# Shaping a nanobody against a bacterial metallo-hydrolase

The target is a bacterial metallo-hydrolase of the M20/M25/M40 family, and the sequence may represent a single domain.

Target sequence: MSPPRRAALTALLIAGLAAPAPRAAAAAAAEADQAANALAHEILKQLVEINTTDSVGNVTTAAEATAQRFRDAGFPAADIAVLGSNERKKNLVVRLRGTAKHRPVLLIGHLDVVEARREDWSTDPFKLIEKDGYFYGRGTQDMKDAAAAVLTTFIRLQREGYRPNRDVIVALTASTGSSGITGSSSMPSSC

Starting nanobody: QVQLQESGGGLVQAGGSLRLSCAASGTTISDNILGWYRQAPGKERELVAGIGLRGSTNYADSVKSRFTISRDNAKNTVYLQMNSLKPEDTAVYYCAALDLYYTLTEYWGQGTQVTVSS

Backbone model:
């Protein structure tokens, strides 16, 4: 399992800082890349090690853990939502605010994973294992890897003060697919 | 301000049909994930049918093949066609919309009563 693809987006932003720079600026860019990769790895580990299967998993635990990372990174409360009527299957939605020059962009993914029976695995499916350049665990592919990359990118851009020309919203749903928010028992409840 | 207004509820004999409508104002339904929920006396509110941003649909097992969710973006209205109604379908039906683009907020209608008599 390869690293999350959003690590490449983080590296692209740092490459922009490094391209004209003296040696001190290049060293700072390398340190920022290492910090982003470490964060992506920590988020991937956290997500993989939270069982989010339909049967016995808890997607809300993953959504709240991720929401806390955004709160700690300084995202306003109005830009973080954990939504759904099912206490175990809530969705995460986060907005990275832009300049409102263009229409918002929505990125949709999911936090749930396919069932993993322990007898089908040589290792614990809900423990992240890194071996020989690969990650192993349920959800390291489809799609906790992509989720970790997007979340890392959002946190980095917020901390760097980057303002895109539009709001960028990520929705990580409690059920599979782009329709998961409406197709899930986790649809928001009335308050 | 966003408002969702349900209509089309009422009393119907078992085996009959009803079509619920939910007219939205203050938001564009194509920017929302939309659903119909119901709540019977003494029970928790449950999702009946949903329609996603790209038009994909899903249904509760208890209503599959009998109920159809649809939307008309030009009229800014979402529908629930309910066929082969049973007394167990008796409930207050609520329209819900989740705005994922602008407000990150769930909106609810006030509900419409559906009563199915034998």
């Amino acid at each position: 399992m390869s690293p999350p693809r959003r690590a490449a987006l983080t590296a692209l932003l740092i490459a922009g800082l490094a391209a004209p720079a003296p040696r001190a600026a290049a060293a700072a860019a390398a340190e920022a890349d290492q910090a982003a990769n470490a964060l992506a790895h920590e988020i991937l580990k956290q997500l993989v090690e939270i069982n989010t299967t339909d049967s016995v998993g808890n997607v809300t635990t993953a959504a709240e853990a991720t929401a806390q990372r955004f709160r700690d990174a300084g995202f306003p409360a109005a830009d973080i939502a954990v939504l759904g009527s099912n206490e175990r299957k809530k969705n995460l939605v986060v907005r990275l605010r832009g300049t409102a020059k263009h229409r918002p962009v929505l990125l949709i993914g999911h936090l749930d994973v396919v069932e993993a029976r322990r007898e089908d695995w040589s290792t614990d499916p809900f423990k992240l294992i890194e071996k020989d350049g690969y990650f192993y665990g349920r959800g390291t592919q489809d799609m906790k890897d992509a989720a970790a990359a997007v979340l890392t990118t959002f946190i980095r851009l917020q901390r760097e003060g980057y303002r895109p020309n539009r709001d960028v919203i990520v929705a990580l749903t409690a059920s599979t697919g782009s329709s998961g928010i409406t197709g899930s028992s986790s649809m928001p409840s009335s308050c | 301000q966003v408002q969702l207004q349900e209509s089309g509820g009422g009393l119907v004999q078992a085996g009959g049909s009803l079509r619920l409508s939910c007219a939205a104002s203050g938001t564009t339904i194509s920017d929302n994930i939309l659903g119909w929920y119901r709540q019977a006396p003494g029970k928790e509110r449950e999702l009946v049918a949903g329609i996603g941003l790209r038009g994909s649909t899903n249904y509760a097992d208890s209503v599959k093949s009998r109920f159809t969710i649809s939307r008309d973006n030009a009229k800014n209205t979402v529908y629930l066609q309910m066929n082969s109604l049973k007394p167990e379908d008796t409930a207050v039906y609520y329209c819900a919309a989740l705005d994922l683009y602008y407000t990150l907020t769930e909106y609810w209608g006030q509900g419409t009563q559906v009563t199915v008599s034998s």

The site spans target strands bearing L83, V93, R95 and L106, a helix bearing D79, and neighboring loops. Every effect on binding described here comes from a computed assessment of modelled structures, with nothing measured experimentally.

Each design is compared with the parent, the best design so far. Residues belong to the binder unless marked as the target's, and numbering is sequential along each chain.

## Design 1: N to T at position 58, L to E at position 100

Problem: How does this pair of CDR2 and CDR3 replacements fare?

Solution: It is predicted to be very damaging. N58 has no steady contact, while L100 rests on target V93 and L106. The variant finds no reliable pose. A charge against that hydrophobic patch is a plausible cause, though neither replacement is tested alone.

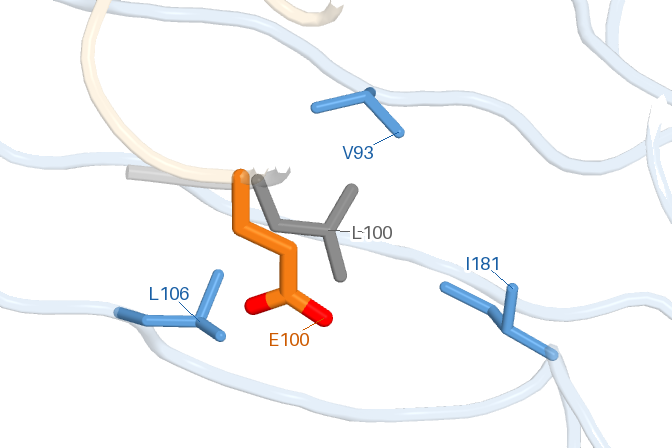
L (gray) to E (orange) at position 100, overlaid on the parent's pose beside target V93, L106 and I181 (blue). Throughout, dashed lines are the polar contacts of just the one model drawn; the description keeps to bonds found in a majority of the models.

## Design 2: I to H at position 33

Problem: What does a polar ring do here in CDR1?

Solution: It is predicted to be advantageous, and this design becomes the parent. I33 lies against target M187, whereas H33 meets target L106, I181 and T182 and hydrogen-bonds to the last one's backbone. Combining packing with a polar bond probably suits this loop. The pose shifts: E44 bonds to target N86 and L47 reaches target S178 and S179, while D31 loses its salt bridge to target R103.

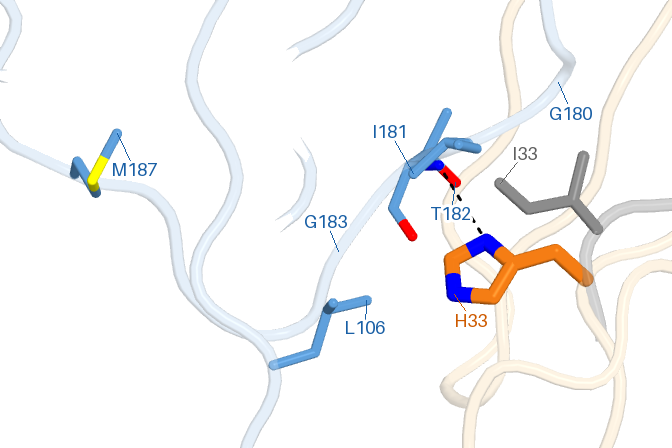
I to H at position 33, with target L106, I181, T182 and M187.

## Design 3: S to A at position 56, Y to G at position 101

Problem: What follows from trimming side chains in CDR2 and CDR3?

Solution: By the model, binding becomes far less likely. S56 hydrogen-bonds to target T182, and Y101 contacts target P104 and I169 while its backbone bonds to target R95. The variant cannot be placed confidently. The missing hydroxyl, the missing ring or glycine's flexibility could each contribute.

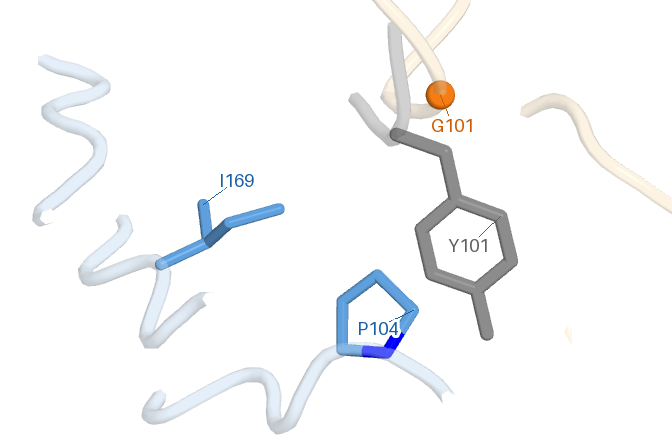
Y to G at position 101, with target P104 and I169.

## Design 4: G to R at position 50

Problem: How does a long, charged side chain affect this part of CDR2?

Solution: The replacement is predicted to be harmful. G50 only grazes target G180, and R50 leaves the pose uncertain. There may be too little room beside this target loop for arginine.

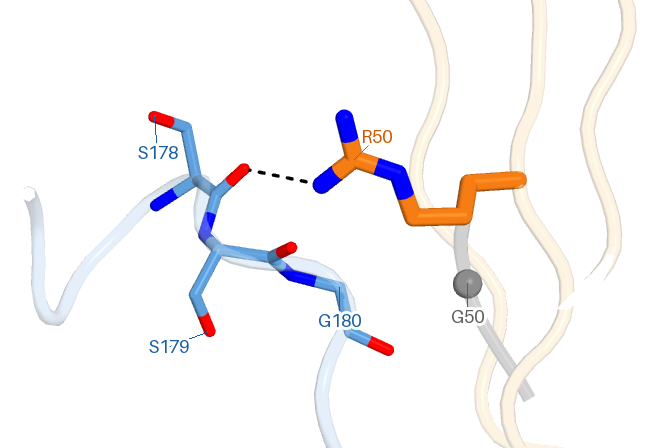
G to R at position 50, with target S178, S179 and G180.

## Design 5: T to Y at position 57

Problem: What comes of adding an aromatic ring to CDR2?

Solution: The model finds this design less likely to bind. Neither residue steadily touches the target, so the effect seems indirect. In a shifted pose, Y102 gains target P104 and E106 gains target S186, but E44 loses target N86 and L47 leaves target S178 and S179.

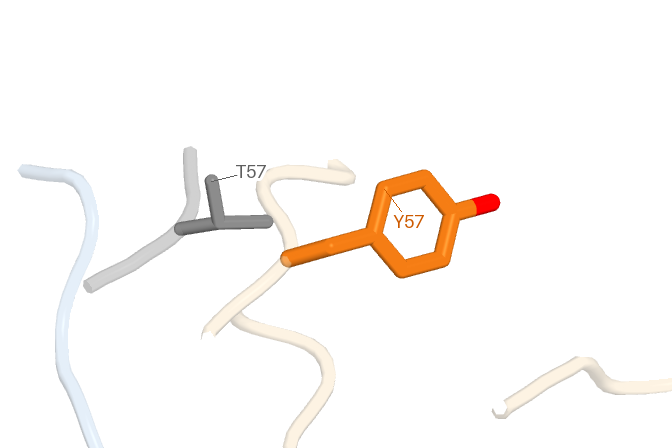
T to Y at position 57, with no target residue near enough to draw.

## Design 6: Y to L at position 101

Problem: How does an aliphatic side chain compare with this CDR3 ring?

Solution: It is predicted to be helpful and is carried forward. L101 keeps the packing on target P104, giving up target I169 and the backbone bond to target R95. Meanwhile Y102 settles on target P104, and D31 regains its salt bridge to target R103. The smaller side chain may let other residues seat better.

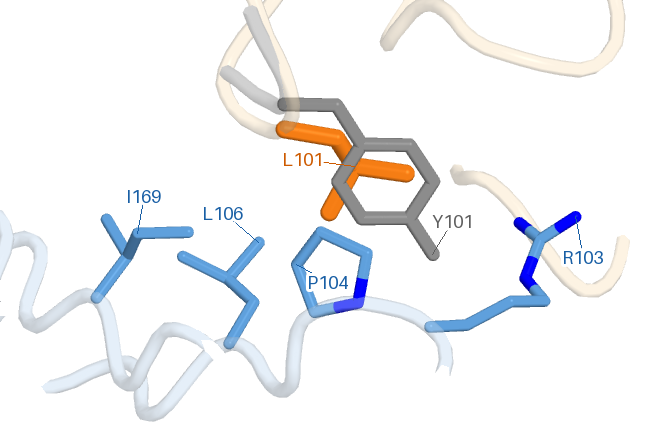
Y to L at position 101, with target R103, P104 and I169.

## Design 7: L to V at position 104

Problem: Does one carbon fewer matter at this CDR3 position?

Solution: Yes, the replacement is predicted to be severely damaging. L104 lies across target D79, V93 and R95, while V104 yields no dependable pose. Valine may be too short to span them.

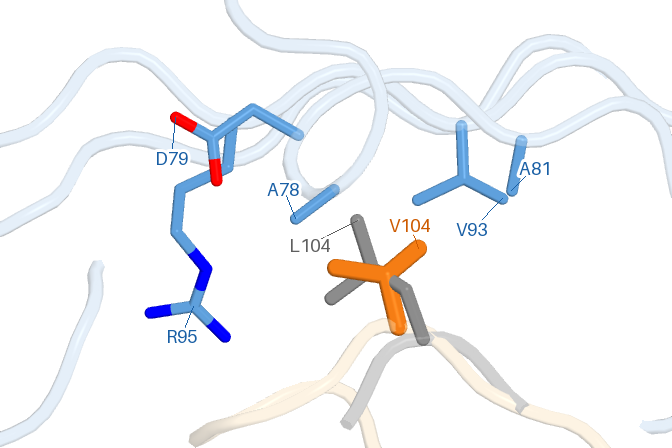
L to V at position 104, with target D79, V93 and R95.

## Design 8: L to I at position 104

Problem: What about the same size with different branching?

Solution: This is predicted to be harmful. I104 retains target V93 and R95 but loses target D79. Branching nearer the backbone apparently fits less well, suggesting that shape matters alongside hydrophobicity.

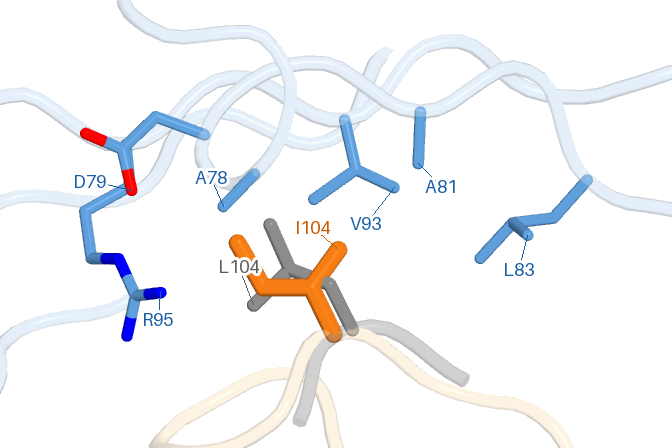
L to I at position 104, with target D79, V93 and R95.

## Design 9: N to L at position 58, L to S at position 104

Problem: What happens when CDR2 gains a leucine and CDR3 gives one up?

Solution: The design is much less likely to bind, by the model. Position 58 leaves target T182, and S104 trades leucine's packing for a hydrogen bond to target R95. As the pose moves, backbone bonding to that arginine passes from Y102 to L100 and L101. G52 and E106 lose their bonds to target T182 and G84, respectively. Lost packing at 104 is a likely cause, but position 58 may contribute.

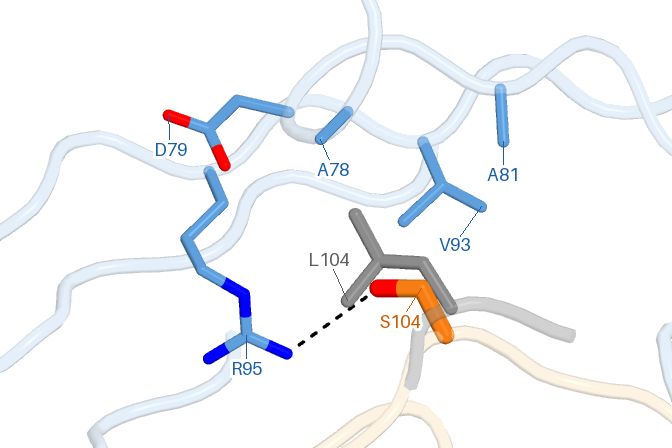
L to S at position 104, with target D79, V93 and R95.

## Design 10: H to L at position 33

Problem: How does leucine serve at this CDR1 position?

Solution: It is predicted to be damaging. L33 still touches target I181 but loses target T182, whose backbone its side chain cannot hydrogen-bond. The pose shifts, also breaking bonds from Y37 to target S179 and from G52 to target T182. Histidine's polar ring seems to help position this loop.

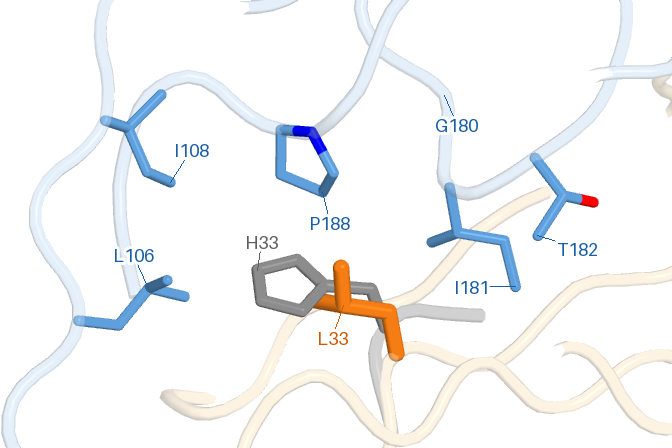
H to L at position 33, with target I181 and T182.

## Design 11: I to L at position 51

Problem: What does moving a methyl branch do in CDR2?

Solution: It makes binding less likely in the model. I51 brushes target T182, while L51 has no stable contact. In the altered pose, L47 leaves target G180 and G52 loses its backbone bond to target T182. I51 may support its neighbor's geometry.

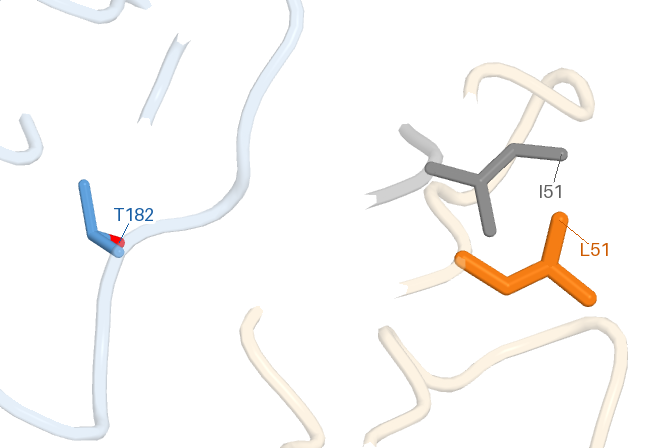
I to L at position 51, with target T182.

## Design 12: L to P at position 104

Problem: How does CDR3 respond to proline?

Solution: The predicted effect is very harmful. Leucine's packing on target D79, V93 and R95 gives way to an unresolved pose. Proline reaches less far and constrains the backbone, and either could be responsible.

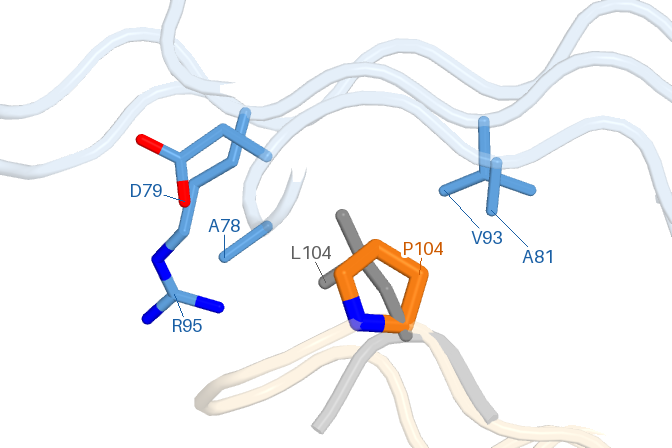
L to P at position 104, with target D79, V93 and R95.

## Design 13: S to T at position 56, L to M at position 98

Problem: What results from these conservative replacements in CDR2 and CDR3?

Solution: Together they are predicted to be advantageous, and both pass into the parent. T56 keeps the backbone bond to target T182 but loses serine's side-chain bond. M98, like L98, rests on target I181. Elsewhere, Y37 loses its bond to target S179 and L47 leaves target G180. These contacts do not explain the gain, and neither replacement can be credited alone.

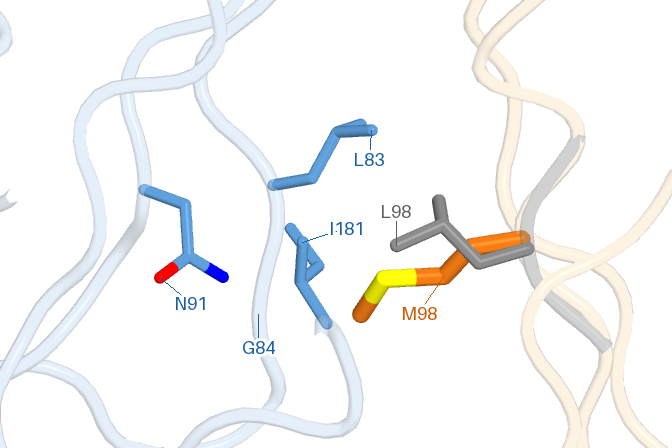
L to M at position 98, with target L83 and I181.

## Design 14: T to R at position 105

Problem: What does a positive charge do here in CDR3?

Solution: It is predicted to be tolerated, with about the same outcome, so the parent stays. Both residues only skim target L83, suggesting that this side chain lies mostly outside the interface.

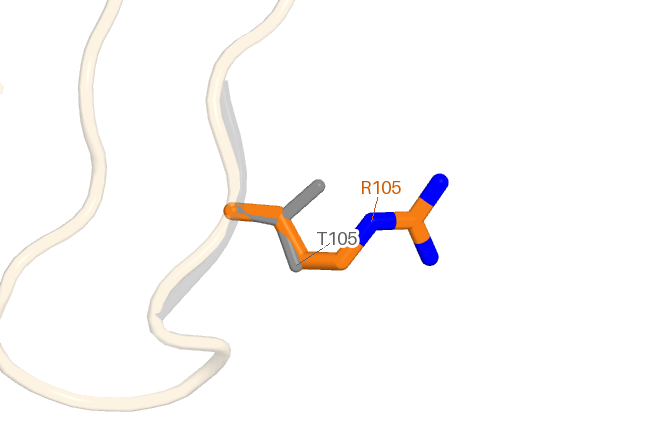
T to R at position 105, with no target residue near enough to draw.

## Design 15: T to E at position 103

Problem: And a negative charge nearby in CDR3?

Solution: The model makes binding far less likely. T103 lightly touches target R95, and E103 gives no trustworthy pose. Although glutamate could pair with that arginine, crowding or repulsion from target D79 may dominate.

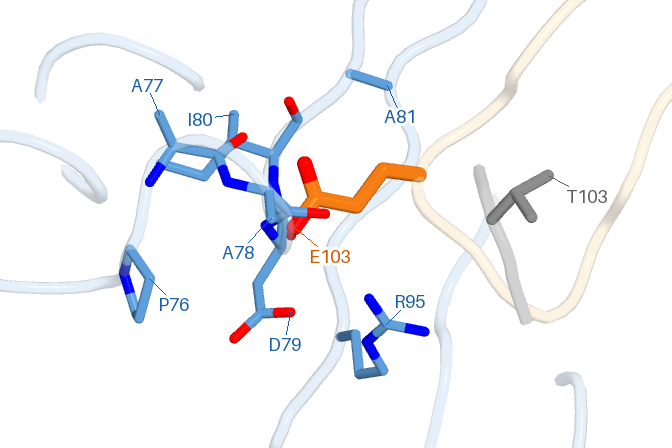
T to E at position 103, overlaid on the parent's pose beside target D79 and R95.

## Design 16: L to F at position 100

Problem: How does a larger CDR3 side chain suit the hydrophobic patch?

Solution: It is predicted to be highly damaging. F100 keeps target V93, L106 and I181 and adds target L83 and A171. N58 gains target G177, but M98 loses target I181. The ring may crowd the patch, so extra contacts need not mean a better fit.

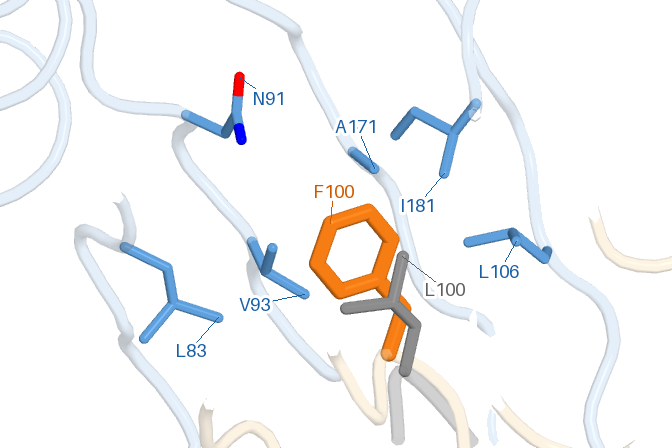
L to F at position 100, with target L83, V93, L106, A171 and I181.

## Design 17: H to R at position 33

Problem: How does a longer hydrogen-bond donor fare in CDR1?

Solution: Arginine is predicted to be very harmful. H33 nestles against target I181 and T182 and bonds to the latter's backbone, whereas R33 holds no lasting contact. Its length and charge probably suit this partly hydrophobic spot poorly.

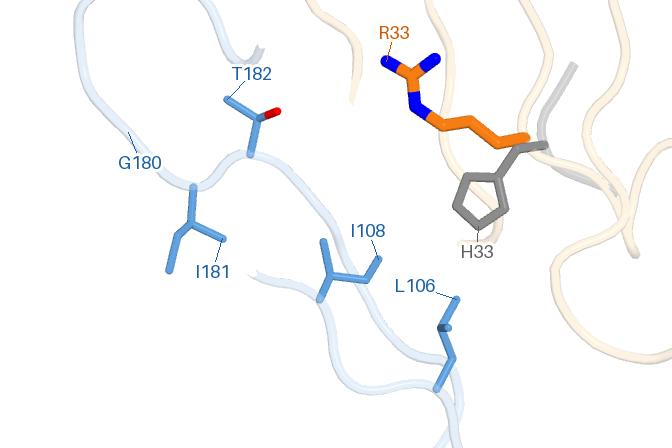
H to R at position 33, with target L106, I181 and T182.

## Design 18: R to G at position 54, E to I at position 106

Problem: What follows from removing charges in CDR2 and CDR3?

Solution: This design is less likely to bind, by the model. Position 54 loses a glancing contact with target M187. I106 keeps target L83 but loses glutamate's packing on target G84 and the hydrogen bond to its backbone. That bond may matter, though the two effects cannot be separated.

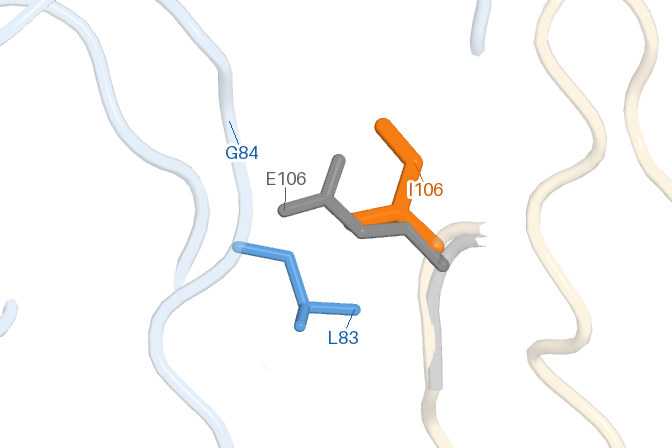
E to I at position 106, with target L83 and G84.

## What this target wants from a binder

Design 13 is the best overall, carrying H33, T56, M98 and L101. Its modelled interface is confident, and it is predicted to be far more likely to bind than the starting nanobody.

Final sequence: QVQLQESGGGLVQAGGSLRLSCAASGTTISDNHLGWYRQAPGKERELVAGIGLRGTTNYADSVKSRFTISRDNAKNTVYLQMNSLKPEDTAVYYCAAMDLLYTLTEYWGQGTQVTVSS

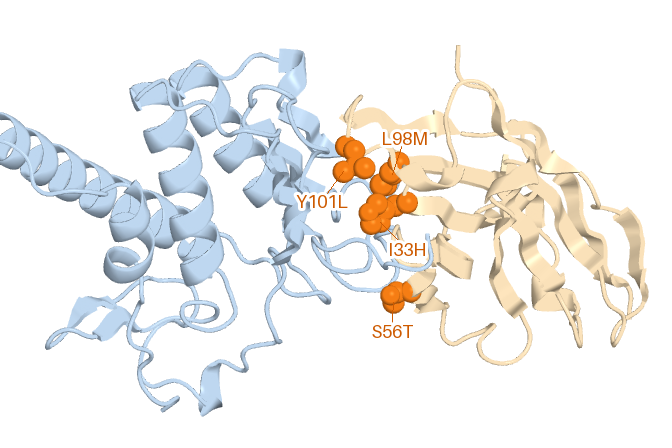
The final complex, with the target pale blue, the binder pale orange and side chains that differ from the start as orange spheres.

The predictions favor closely fitted hydrophobic side chains in CDR3: leucine at 100 against target V93, L106 and I181, leucine at 104 across target D79, V93 and R95, and leucine over tyrosine at 101 beside target P104. At the target's I181 and T182, they favor histidine at 33, which both packs and hydrogen-bonds, accompanied by backbone bonds from G52 and T56. T56 and M98 are favored as a pair. Polar links complete the modelled interface, joining D31 to target R103, E44 to target N86, the Y102 backbone to target R95 and E106 to target G84.

The predictions argue against shortening or rebranching L104, phenylalanine at 100, leucine or arginine at 33, arginine at 50 and glutamate at 103. Even positions with little contact call for care: 105 tolerates arginine, but the replacements tried at 51 and 57 shift the pose and are predicted to be harmful.